Researcher: How does a small helical binder cover exposed leucines and valines while also accommodating the amides and charges around them? That is the problem at this site on an HNH endonuclease from Bacillales.

The target sequence is: MSNLTKETFTKCINLLKQVAKQNELSELVISSKDVHKLVGGYPGKDHRMPVCCDAMYDAMSDKDEILEKPPKDKGASLKIKYYL

The starting 93-residue minibinder is: DLESDIRSFKKVVEKYAGEKGEEFLEILINLYKLLKDLVKESNISKVIRELIRFALEIVIDEDEDIDEEEEERIVEELVSSAKKVFKALRKEQ

This is the structural model for those sequences.
């Protein structure tokens, strides 16, 4: 698990968006837990969940919706709907 | 069978990723599980190469100098082997 960086989380989010769009979906709903598990290091003592959430927020456009927001903005329950 | 296909795939991954073969496979399986509800069966081959590249980036150090031609050969071998695993996973649905 050598790439727990904002760039790697962003690449994961963009991959999921591209796959969903290529399959004619109009929206993608993903959680920070799902993204971090795909990248690796979660669950675990050295996780970078705040960095993962930052990447998810940065990937939002004005039309996107936060479906579930953790109490301190950056946690494993963050769930965002991305319109494609 | 799935177990045999997984063992064969892990051997190909170990050739290029060393001890991280199990981690690489876990990433791919988790990607497949997340994506199977989003991707029609006929479209999986369209994205499998992209999934392989992502998983390689996670398990192989960024410091490794692999030229683009060698990377493409590695990706193609992994794609061919991974298709067998994904086919077996669909049958276990």
């Amino acid at each position: 698990m050598s790439n727990l960086t904002k760039e790697t989380f962003t690449k994961c989010i963009n991959l999921l968006k591209q796959v969903a769009k290529q399959n004619e979906l109009s929206e993608l709903v993903i959680s920070s837990k799902d993204v971090h598990k795909l990248v690796g290091g979660y669950p675990g003592k050295d996780h970078r969940m705040p960095v993962c959430c930052d990447a998810m927020y940065d990937a939002m456009s004005d039309k996107d919706e936060i479906l579930e927001k953790p109490p301190k903005d950056k946690g494993a329950s963050l769930k965002i709907k991305y319109y494609l | 069978d799935l177990e045999s296909d997984i063992r064969s795939f892990k051997k190909v991954v170990e050739k290029y990723a060393g001890e991280k073969g199990e981690e690489f496979l876990e990433i791919l399986i988790n990607l497949y599980k997340l994506l199977k509800d989003l991707v029609k069966e006929s479209n999986i081959s369209k994205v499998i190469r992209e999934l392989i590249r992502f998983a390689l980036e996670i398990v192989i150090d960024e410091d490794e100098d692999i030229d683009e031609e060698e990377e493409e050969r590695i990706v193609e071998e992994l794609v061919s082997s991974a298709k067998k695993v994904f086919k077996a996973l669909r049958k276990e649905q």

Modeller: All the structures and binding changes here come from computation, not measurement.

Researcher: What does p.Glu50Gln do in the binder's third helix?

Modeller: It ranks better and becomes the current lead. Glu50 only grazes target Leu15 and Gln22, whereas Gln50 hydrogen-bonds to target Gln18 and Gln22, probably because an amide can donate as well as accept. Elsewhere, binder Lys40 gains a backbone hydrogen bond to target Asn23 and a salt bridge to Glu24, and binder Ile58 meets target Thr8.

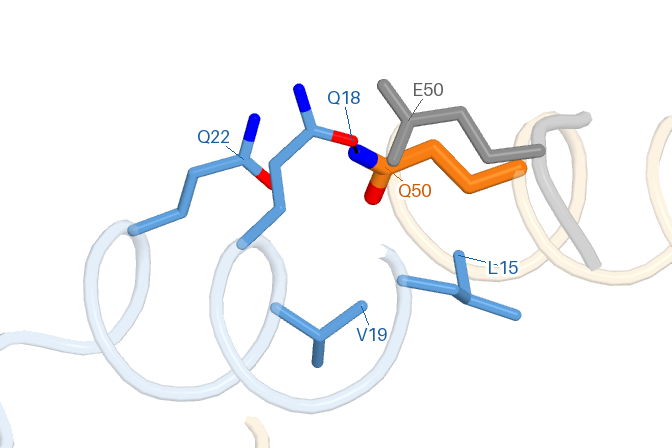
The p.Glu50Gln site, with the old side chain gray, the new one orange, and target Leu15, Gln18, Val19 and Gln22 blue. In every panel, a dashed line is a polar contact in that particular model; some don't hold up in repeat predictions, and the text doesn't count them.

Researcher: And p.Phe54Asp, along the same helix?

Modeller: That is predicted to be severely damaging. Phe54 rests against target Lys11, Cys12 and Leu15, while the aspartate version has no reliable placement. A small carboxylate is presumably poor cover for this largely nonpolar patch.

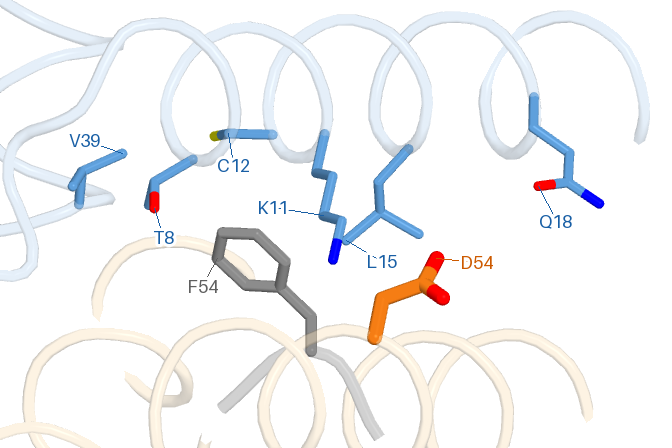
Binder p.Phe54Asp beside target Lys11, Cys12 and Leu15.

Researcher: What about p.Asn30Met in helix two?

Modeller: It ranks far worse. Asn30 just brushes target Lys37 and Leu38, yet with methionine the docking becomes uncertain. The longer side chain may crowd this edge.

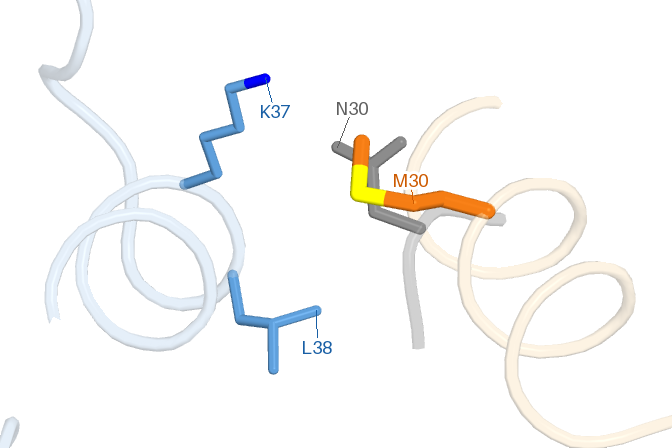
The p.Asn30Met variant overlaid on the earlier design's pose, near target Lys37 and Leu38.

Researcher: How does p.Asn43Leu fare, in helix three?

Modeller: It is far inferior by the score. Asn43 hydrogen-bonds to target Asn23 and the backbone of Gln22. Leucine still touches Asn23 but cannot make either bond, which likely explains the drop. Binder Val39 and Ile58 also lose their contacts with target Asn23 and Thr8, respectively.

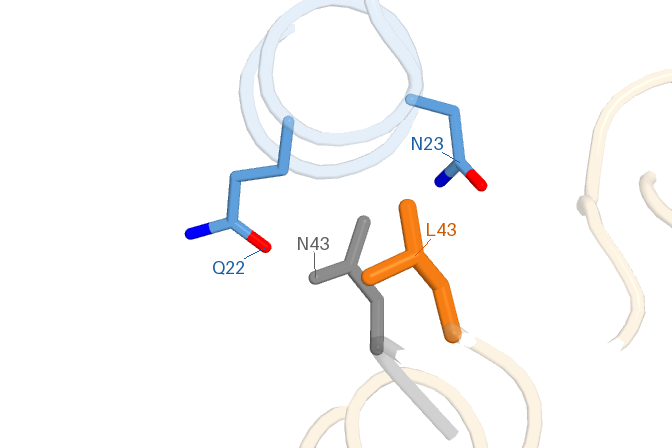
Binder p.Asn43Leu with target Gln22 and Asn23.

Researcher: And p.Leu51Gln, also in that helix?

Modeller: It is predicted to diminish binding sharply, leaving no dependable complex. Leu51 only skims target Leu15, so that contact hardly explains it. Perhaps the leucine also supports the binder's own core.

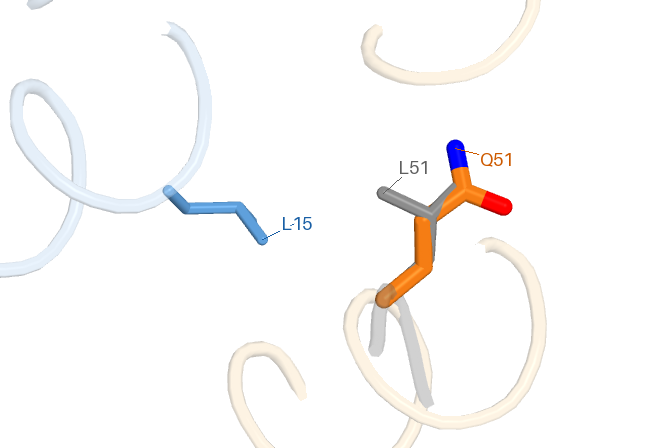
Binder p.Leu51Gln next to target Leu15.

Researcher: What happens with p.Leu38Lys/p.Ser81Ala/p.Leu89Ile?

Modeller: The combination is predicted to be tolerated, without displacing the current lead. Binder Lys38, in helix two, lies against target Leu25 as the leucine does, plausibly through its hydrocarbon stem. Positions 81 and 89, in helix four, have no lasting target contact either way.

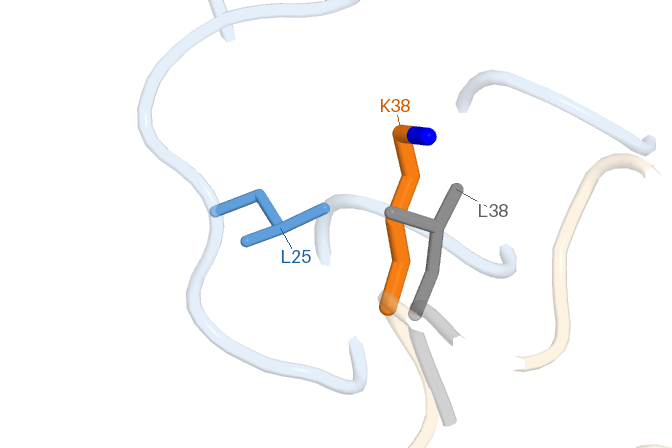
Binder p.Leu38Lys alongside target Leu25.

Researcher: What does p.Phe54Arg give?

Modeller: The candidate ranks far worse. The ring's contacts with target Lys11, Cys12 and Leu15 give way to an unresolved arrangement. Arginine offers size, but its charge probably suits this patch poorly.

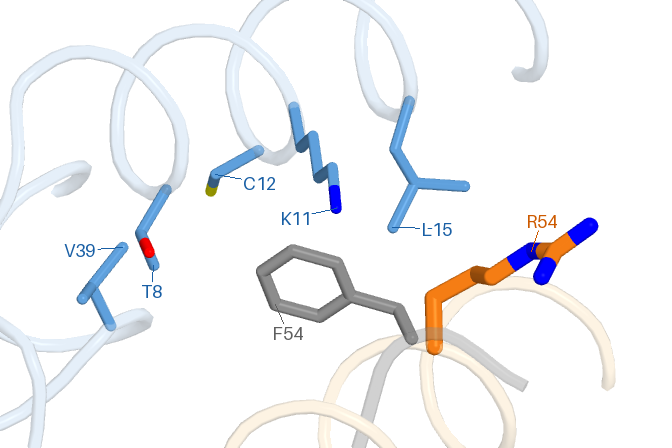
Binder p.Phe54Arg near target Thr8, Lys11, Cys12 and Leu15.

Researcher: And p.Phe54Met?

Modeller: Predicted binding falls steeply here too, with no trustworthy docking against that patch. Since methionine is nonpolar, all three replacements together suggest that the ring's broad, rigid shape matters.

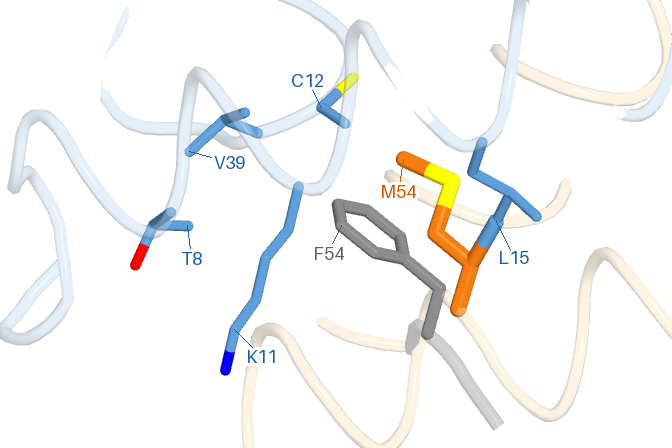
Binder p.Phe54Met facing target Lys11, Cys12 and Leu15.

Researcher: How about p.Asn30Phe?

Modeller: By the score, it is greatly inferior. Where asparagine lightly touches target Lys37 and Leu38, phenylalanine leaves the binder's position in doubt. As with methionine, bulk or lost polarity could be responsible.

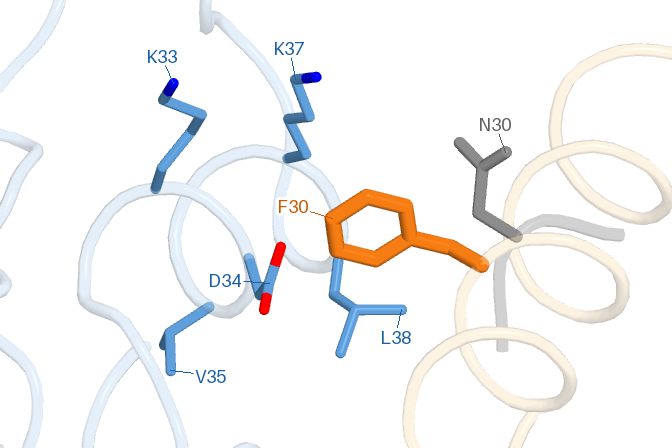
Binder p.Asn30Phe near target Asp34, Lys37 and Leu38.

Researcher: What does p.Leu89Val do?

Modeller: It is predicted to be advantageous, and joins Gln50 in the current lead. Neither side chain holds a target contact from helix four, so the interface does not explain the gain.

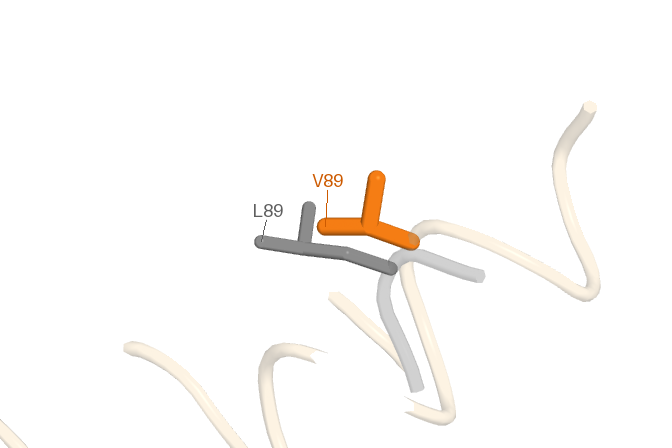
Binder p.Leu89Val, with no target residue near enough to draw.

Researcher: And p.Lys20Tyr, in helix two?

Modeller: That ranks worse, so Lys20 stays. Neither residue consistently reaches the target, leaving the cause unclear.

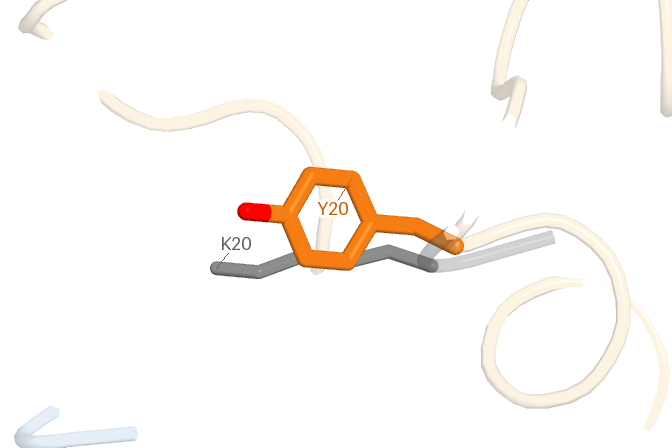
Binder p.Lys20Tyr, with no target residue close enough to show.

Researcher: What about p.Leu31Arg, further along that helix?

Modeller: The prediction is a large loss of binding. Leu31 nestles against target Leu38, and the arginine version cannot be placed with confidence. Burying a charge beside leucine is probably costly.

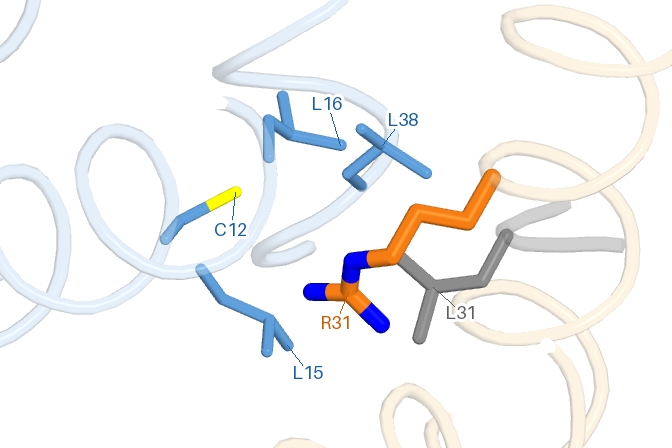
Binder p.Leu31Arg among target Cys12, Leu15, Leu16 and Leu38.

Researcher: How does p.Val47Trp/p.Gln50Lys/p.Glu57Gln compare, all in helix three?

Modeller: It is inferior by the score. Trp47 keeps valine's contact with target Val19, but Lys50 trades the hydrogen bonds to target Gln18 and Gln22 for contact with Leu15. Gln57 loses glutamate's contact and salt bridge with target Lys11, and binder Lys40 lets go of target Asn23 and Glu24. The lost polar bonds may matter, though no single mutation can be blamed.

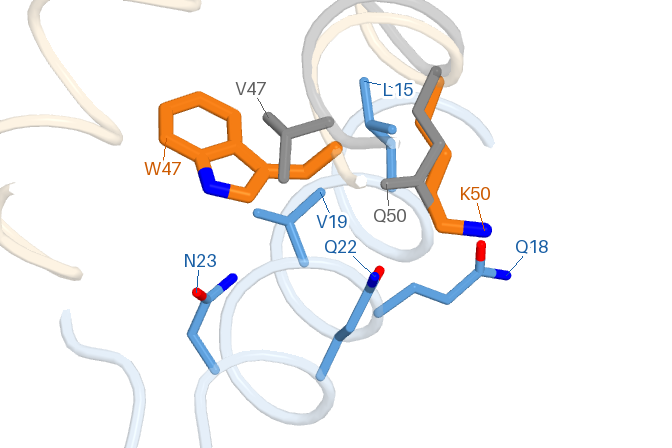
Binder p.Gln50Lys and p.Val47Trp with target Leu15, Gln18, Val19 and Gln22.

Researcher: And p.Asn30Tyr/p.Val39Leu/p.Lys40Thr?

Modeller: This candidate ranks far worse, with no credible docking. In the current lead, loop residues Val39 and Lys40 engage target Asn23, and Lys40 pairs with target Glu24. Tyr30 fits the pattern of unfavorable large residues beside target Lys37 and Leu38, but the loop mutations could contribute too.

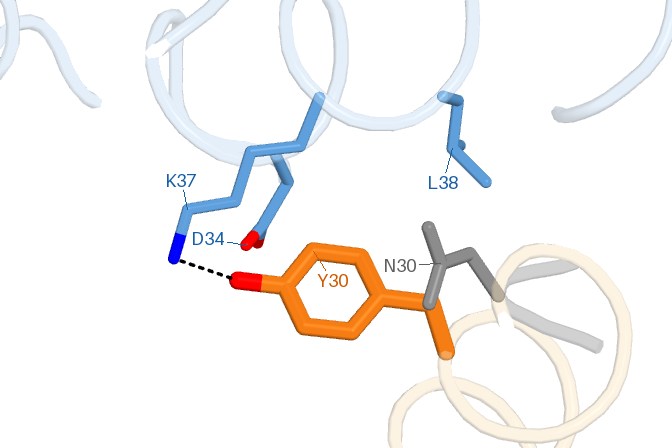
Binder p.Asn30Tyr beside target Asp34, Lys37 and Leu38.

Researcher: What does p.Glu57Leu do?

Modeller: It ranks about level, so the current lead stands. Leucine gives up the salt bridge but still leans on target Lys11, and binder Lys46 gains contact with target Gln22. That charge pair appears dispensable.

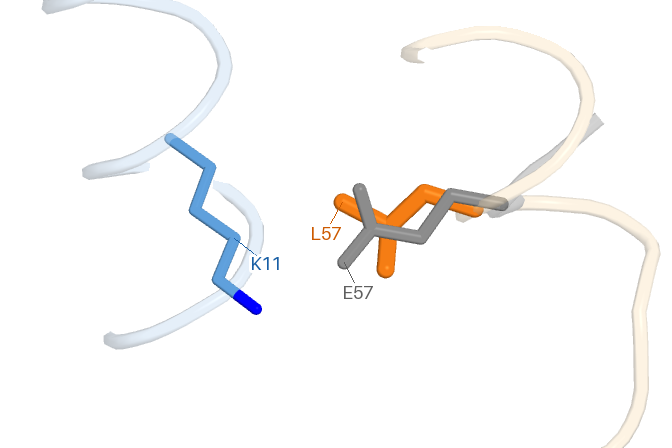
Binder p.Glu57Leu with target Lys11.

Researcher: And p.Leu35Ile, in helix two?

Modeller: It is predicted to diminish binding. Leu35 sits snugly against target Leu16 and Val19, which isoleucine scarcely reaches, although binder Lys46 again meets target Gln22. Branching nearer the backbone seems to loosen the fit.

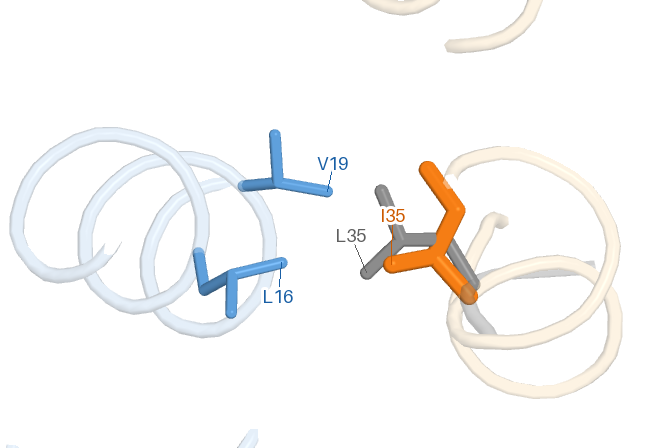
Binder p.Leu35Ile opposite target Leu16 and Val19.

Researcher: What about p.Glu26Asn/p.Leu34Phe/p.Asp65Leu?

Modeller: It is superior by the score and becomes the current lead. In helix two, Phe34 keeps leucine's contact with target Leu16 and adds target Asp34 and Leu38. Binder positions 26, in the same helix, and 65, in a loop, have no persistent target contact before or after. Binder Glu57 loses its salt bridge to target Lys11. The ring's wider coverage may help, but its contribution is not isolated.

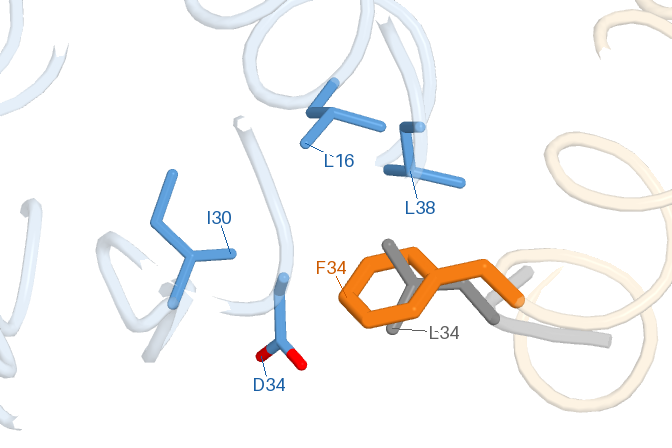
Binder p.Leu34Phe with target Leu16, Ile30, Asp34 and Leu38.

Researcher: Which design is best overall?

Modeller: That one, carrying p.Glu26Asn/p.Leu34Phe/p.Glu50Gln/p.Asp65Leu/p.Leu89Val. It ranks far better than the start, and its predicted interface is confident.

Its sequence is: DLESDIRSFKKVVEKYAGEKGEEFLNILINLYKFLKDLVKESNISKVIRQLIRFALEIVIDEDELIDEEEEERIVEELVSSAKKVFKAVRKEQ

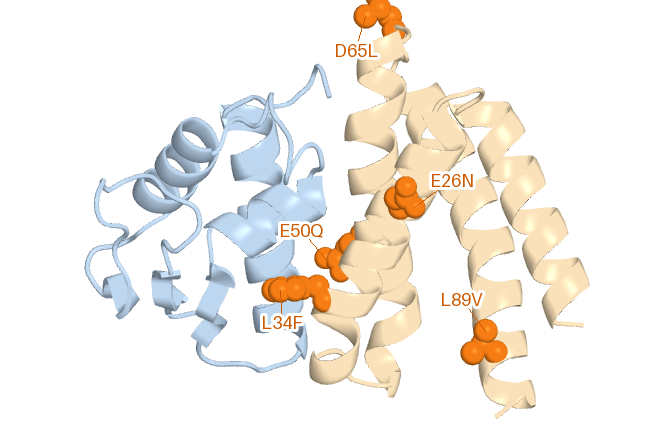
The final complex, with the target pale blue, the binder pale orange and side chains that differ from the start as orange spheres.

Researcher: So what does this target want from a binder?

Modeller: The predictions favor a closely fitted nonpolar center. Binder Phe54 covers target Lys11, Cys12 and Leu15, while binder Leu31, Phe34, Leu35, Val47 and Leu51 together cover target Leu15, Leu16, Val19 and Leu38. At the rim, they favor binder amides at 43 and 50, hydrogen-bonding around target Gln22 and Asn23, with binder Lys40 retained beside target Glu24. Binder positions 38 and 57 look more permissive.

They argue against large side chains at binder position 30, charged or polar replacements at 31, 51 and 54, and leucine at 43. Even nonpolar swaps need the proper shape, as methionine at 54 and isoleucine at 35 both lower predicted binding.